# Side-chain preferences of a minibinder against HU-beta

The starting design is a 64-residue minibinder that lays two helices and a strand against the DNA-binding protein HU-beta. Nothing here is measured in a laboratory: structures and outcomes alike are computed predictions.

Target sequence: MNRTEFVAHIASAQNITKGEAEKVVASFIDGVKTAVAAGASVQLVGFGAFEVKAQEAREGRNPLNGQTIQIAAKNVVKFKVGEGLKNAANGK

Starting design: SDDSGSEMMRLQTAANIIANAIISIAKKAKDPKREAVKLIRMLLQDAVDDGYVVEIEFDGEIFQ

A model of the two together, with the target as the first chain:
């Protein structure tokens, strides 16, 4: 299911226009993007929680030859699915 | 006492509507957990496009 189909599903389920449903999806994505860019943690009751973890650049070792290697910095967006969503997906 | 709460309420309201839609779609799928993860990843695609590594934890299992 693509974004357009997801929006149409929301419109039908909420009995709202596709334009209003698109605003819901866009608002969510924009809010997540803003929080991610700020490095913020966000808890969304009934949905889940986002956090951003920066893994700093560091030196590691190749265990095969013992050489020092450079491990690049990266940013990880972690999302933990909330209990309500897990319960529903498990058929409860 | 600032208005950061209004933006959080807007995000929370959108998240509730989206969660209900994910639940509705996943319940009809052969693999509800995998379908829910696919939909969540679709919503986080912009973060992936921006170069973030995205990890989704569902029931103790990590998806990327």
């Amino acid at each position: 299911m693509n974004r357009t189909e997801f929006v149409a599903h929301i419109a039908s389920a909420q009995n709202i226009t596709k334009g209003e449903a698109e605003k819901v999806v866009a608002s969510f994505i924009d809010g997540v993007k803003t929080a991610v860019a700020a490095g913020a943690s966000v808890q969304l009751v009934g949905f889940g929680a986002f956090e951003v973890k920066a893994q700093e650049a560091r030196e590691g070792r190749n265990p095969l030859n013992g050489q020092t290697i450079q491990i690049a910095a990266k940013n990880v967006v972690k999302f933990k699915v909330g209990e309500g969503l897990k319960n529903a997906a498990n058929g409860k | 006492s600032d208005d950061s709460g209004s933006e959080m309420m807007r995000l929370q309201t959108a998240a509730n509507i989206i969660a209900n839609a994910i639940i509705s779609i996943a319940k009809k799928a052969k693999d509800p957990k995998r379908e829910a993860v696919k939909l969540i990843r679709m919503l986080l695609q912009d973060a992936v496009d921006d170069g973030y590594v995205v990890e989704i934890e569902f029931d103790g299992e990590i998806f990327q």

The binder's first helix presents L11, A15, I18 and I22 to a hydrophobic surface formed around target F6, F28, L44 and F47. Its second helix sets L43 against target F6 and F28 and I40 against target F79, while D46 forms a salt bridge with target K33. The strand pairs with the target's own, the backbones of V53, E55 and E57 hydrogen-bonding to those of target N75, V77, F79 and V81.

Each design below is made from, and compared with, the best one so far, called the incumbent. Residues belong to the binder unless marked as the target's.

## The hydrophobic faces of the helices

With L43W, the binder is expected to bind about as tightly as the starting design. In the second helix, leucine rests on target F6 and F28. Tryptophan keeps both and also reaches target R3, V25 and I29. Neighbouring contacts shift in both directions: I40 gains target L85, for example, while I18 and I22 lose target F47. The larger ring may redistribute packing more than it adds to it, and the edit is not kept.

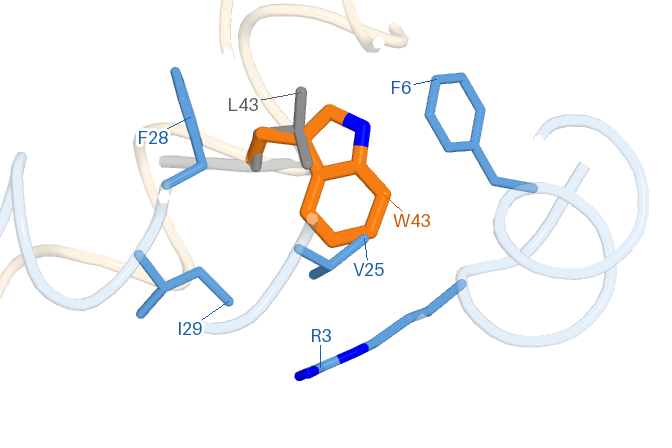
L43W beside target R3, F6, V25, F28 and I29, with the old side chain in gray, the new one in orange and target residues in blue. Throughout, dashed lines are the polar contacts of just the one model drawn; the text follows the consensus of the predictions, so the two can differ.

In essence, I40V leaves predicted binding where it was. Valine is one carbon shorter than isoleucine but still meets target F79 from the second helix. Either branched hydrophobic residue seems sufficient here, and the starting design remains the incumbent.

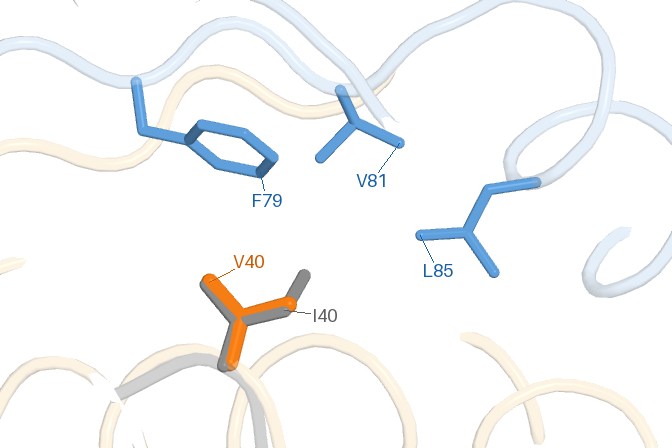
I40V with target F79, V81 and L85.

In silico, the affinity of L11H+I18K+I25L declines sharply relative to the incumbent. All three positions lie on the first helix, where L11 contacts target F28, G31 and L44, I18 sits among target F6, F28 and F47, and I25 meets target M1, F6 and H9. The edited binder cannot be placed reliably, so its contacts are unknown. Burying a charged lysine among aromatic rings is a plausible cause, but its effect cannot be separated from those of the other edits. None is retained.

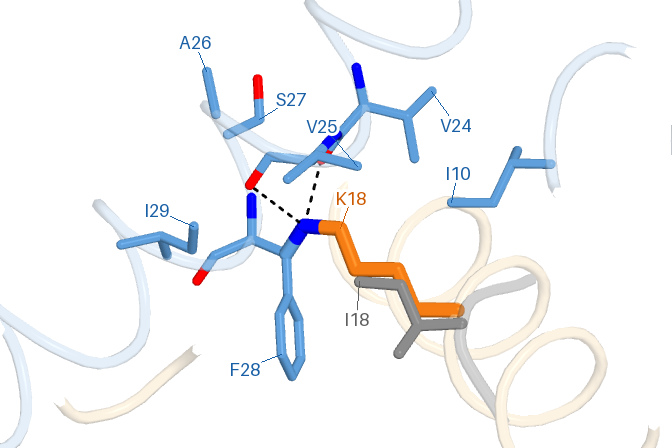
I18K with target I10 and the stretch from V24 to I29.

## The margins of the helical interface

With A19R, the binder appears in the prediction to bind the target more tightly. Alanine at this first-helix position touches only target F47, whereas arginine extends to target G46 and L85 as well. Elsewhere, D59 gains a hydrogen bond to target N90. The arginine forms no salt bridge, which suggests that its long aliphatic stem matters more than its charge. A19R is carried forward.

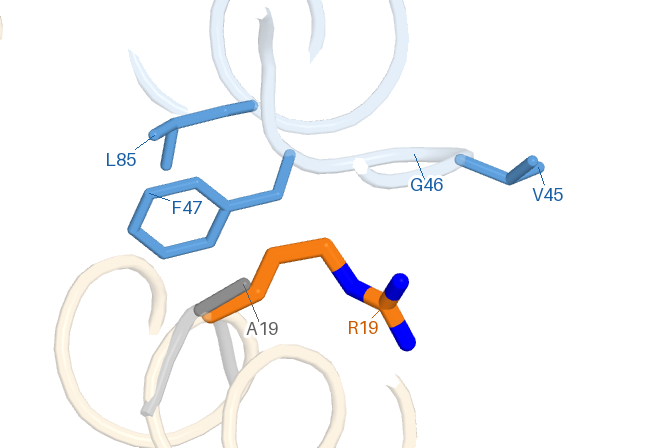
A19R with target V45, G46, F47 and L85.

With D3L, the binder is expected to bind more tightly than the incumbent. The aspartate, in the N-terminal loop, has no stable contact with the target, while leucine lies against T34 and A35 on a target helix. R19 loses its contact with target L85 in this model. A nonpolar side chain probably gives the loop a foothold on these small residues that a carboxylate cannot provide. D3L joins A19R in the incumbent.

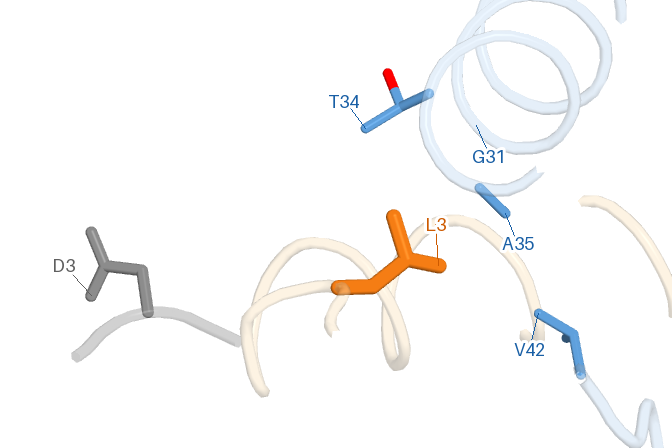
D3L with target G31, T34, A35 and V42, the previous binder superimposed on the new pose.

Taken together, D2A+D46E+V54I pushes predicted binding upward. The clearest structural change is in the second helix, where position 46 keeps target I29 but exchanges a salt bridge with target K33 for one with target R3, plausibly through glutamate's longer reach. Loop position 2 only grazes the target before and after, as does strand position 54 at target V77. In addition, binder L44 gains target F79 and A47 gains target V32 and K33, while L3 loses target A35 and E55 loses target V76. No design isolates any one of these edits, so the gain belongs to the set, and all three are carried forward.

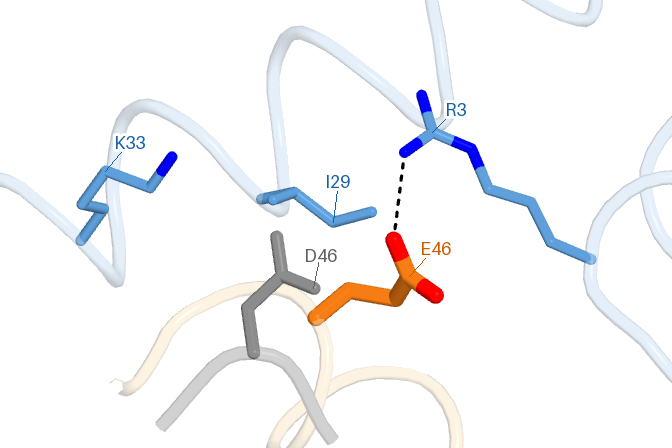
D46E with target R3, I29 and K33.

## The connecting loop and the start of the strand

In silico, the affinity of the V48Y design falls far below that of the incumbent. V48 lies in the loop after the second helix and rests on target V36. Tyrosine adds contacts with target V32 and V77, but nearby Y52 loses its own contact with target V36. The ring may crowd a corner that valine and Y52 already fill, a reminder that touching more residues need not mean fitting better. Valine stays.

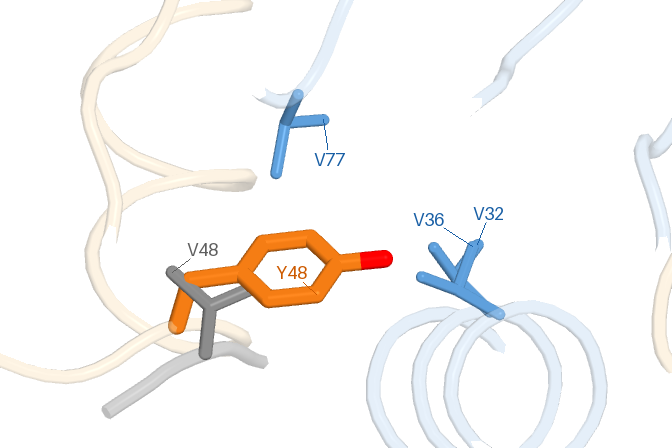
V48Y with target V32, V36 and V77.

With V53E, the modelled binder appears to hold the target about as tightly as before. Glutamate preserves the strand's backbone hydrogen bonds to target N75 and V77, and adds a salt bridge with target K74 and a contact with target V76. Elsewhere, S24 loses its hydrogen bond to target H9 and P32 parts from target A89. These losses may offset the gain, or the ion pair may barely repay the cost of shedding water. The incumbent is unchanged.

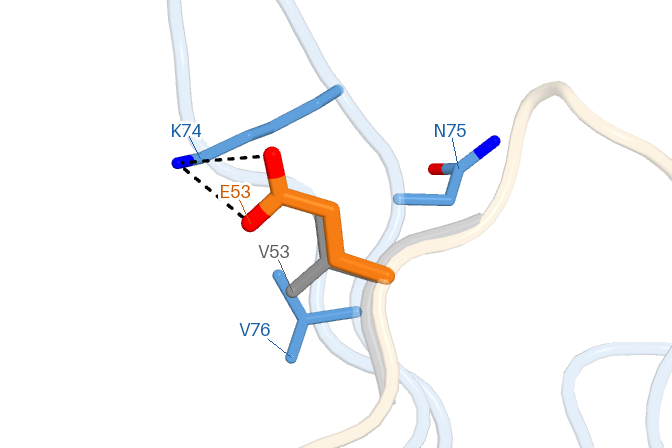
V53E with target K74, N75 and V76.

## Charged positions on the first helix and the strand

With R19K, the binder is expected to bind about as tightly as the incumbent. Arginine contacts target F47 and L85 in the incumbent's model, and lysine does the same. This agrees with the inference that position 19 benefits from a long stem and has no particular need for arginine's guanidinium group. Arginine is retained.

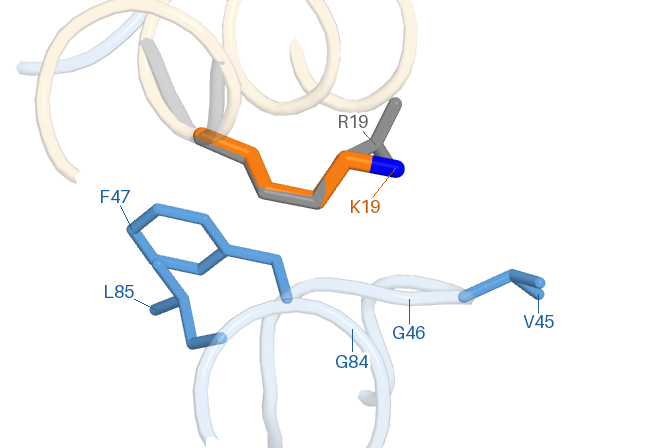
R19K with target V45, G46, F47, G84 and L85.

E55Q moves predicted binding essentially nowhere. Like glutamate, glutamine lies against target K78 and hydrogen-bonds through its backbone to target V77 and F79. Several helix contacts rearrange, with binder L44 trading target F79 for F50. The negative charge seems dispensable, presumably because strand pairing is the main role of this position. The edit is not adopted.

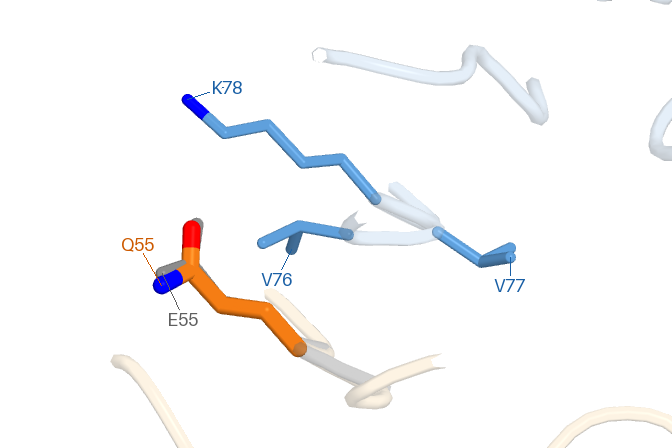
E55Q with target V76, V77 and K78.

In silico, the affinity of the K27T design is on par with the incumbent's. Late in the first helix, lysine and threonine each only brush target A88, so there is probably little interaction to gain or lose. Lysine remains.

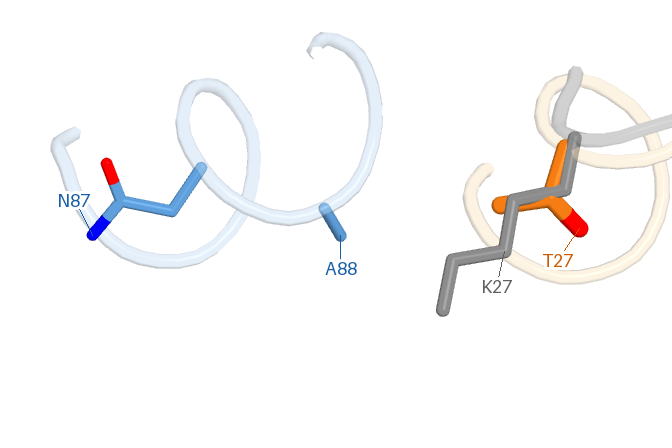
K27T with target N87 and A88.

## The second helix, loop and strand

With I40R, the binder appears in the prediction to bind the target far less tightly. In the incumbent, I40 sits against target F79 and L85. Arginine keeps both and reaches target V81, while among other shifts I22 loses target F47. All of the arginine's partners are nonpolar, so the likely cost is a buried charge with nothing to neutralize it, perhaps compounded by bulk. This reading also fits the tolerance of valine at the same position. Isoleucine is kept.

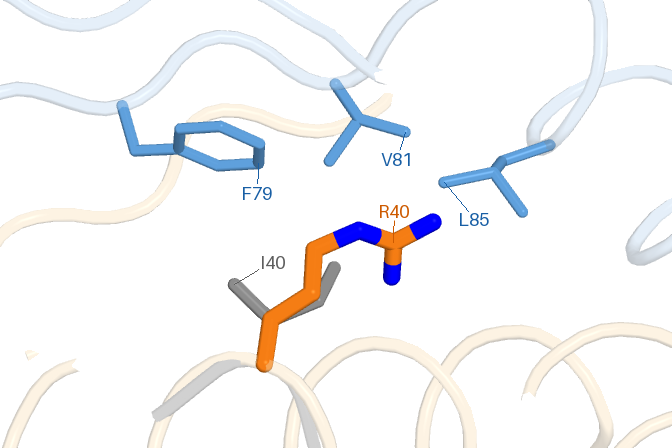
I40R with target F79, V81 and L85.

With V48P, the binder is expected to bind less tightly. Proline makes only marginal contact with target V36, where valine is properly seated, although binder L44 gains target V32 and I54 gains target V77. Proline also restricts the backbone and lacks an amide hydrogen, which may distort the exit from the helix. Together with the tyrosine result, this suggests that the loop needs a side chain close to valine in size and shape. The edit is set aside.

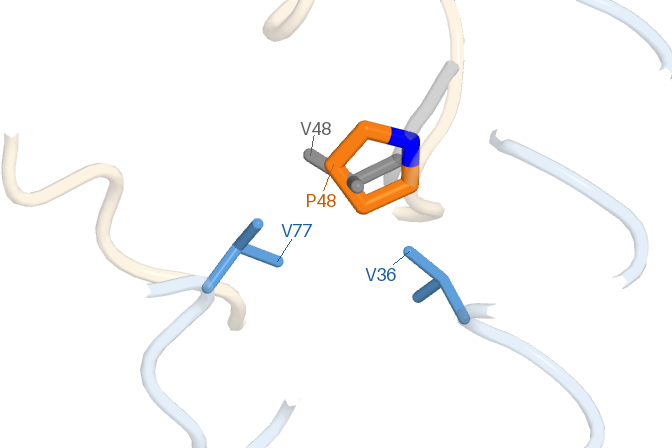
V48P with target V36 and V77.

Overall, E46P+V53D+I56V pushes predicted binding downward. Proline at 46 keeps target I29 but gives up the salt bridge with target R3, and may disturb the second helix. Aspartate at 53 maintains the strand pairing and forms a salt bridge with target K74, much as glutamate does. At strand position 56, the shorter valine only skims target F79, which isoleucine contacts fully. L43, L44 and A47 each lose a hydrophobic partner, and gains elsewhere, including a salt bridge from D50 to target K33, evidently do not compensate. The decline cannot be assigned to a single edit, and none is kept.

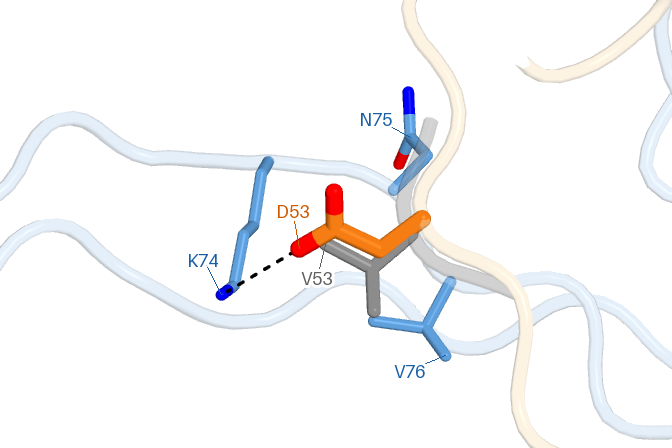
V53D with target K74, N75 and V76.

## Contacts with the target's C-terminal helix

In silico, the affinity of the F58V design roughly matches the incumbent's. At the end of the strand, phenylalanine spans target V81, K86 and A89, whereas valine reaches only target V81. The contacts do not explain why this loss is tolerated. The incumbent keeps phenylalanine.

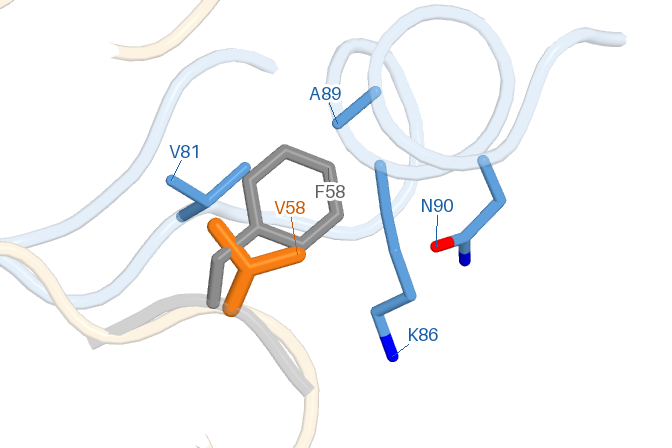
F58V with target V81, K86, A89 and N90.

With P32S, the modelled binder appears to bind about as tightly as the incumbent. Both residues touch target A89 from the beginning of the second helix. Proline and serine are both common at helix starts, which may be why either serves, and the edit is not taken up.

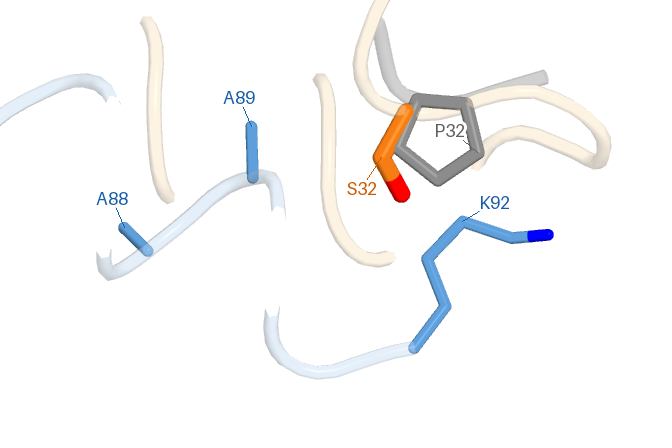
P32S with target A88, A89 and K92.

## The interface as a whole

The best design of the series carries D2A+D3L+A19R+D46E+V54I. Its interface is modelled with confidence, and it is predicted to bind far more tightly than the starting design.

Best design: SALSGSEMMRLQTAANIIRNAIISIAKKAKDPKREAVKLIRMLLQEAVDDGYVIEIEFDGEIFQ

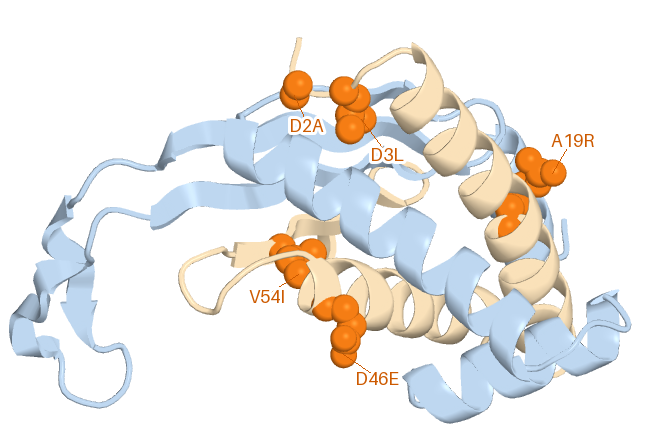
The whole complex, with the target in pale blue, the binder in pale orange and the side chains that differ from the start as orange spheres.

The predictions favor a binder that covers HU-beta's hydrophobic surface and pairs with its strand. L11, A15, I18, I22, I40, L43, L44 and I56 supply nonpolar packing around target F6, F28, F47 and F79, although most of these are not varied individually. Positions 53, 55 and 57 supply backbone hydrogen bonds, and changing the charge at 53 or 55 alone makes little predicted difference.

Around this core, the predictions favor a nonpolar residue such as leucine at 3, a long side chain such as arginine or lysine at 19, isoleucine or valine at 40, and valine at 48. Glutamate at 46, paired with target R3, is favored in combination with A2 and I54. Positions 27, 32, 43 and 58 tolerate the replacements tried without benefiting from them.

The predictions disfavor arginine at 40 and either tyrosine or proline at 48. They also disfavor polar or charged residues on the first helix's buried face, and proline at 46 alongside a shortened residue at 56, though both of these cautions rest on combined edits.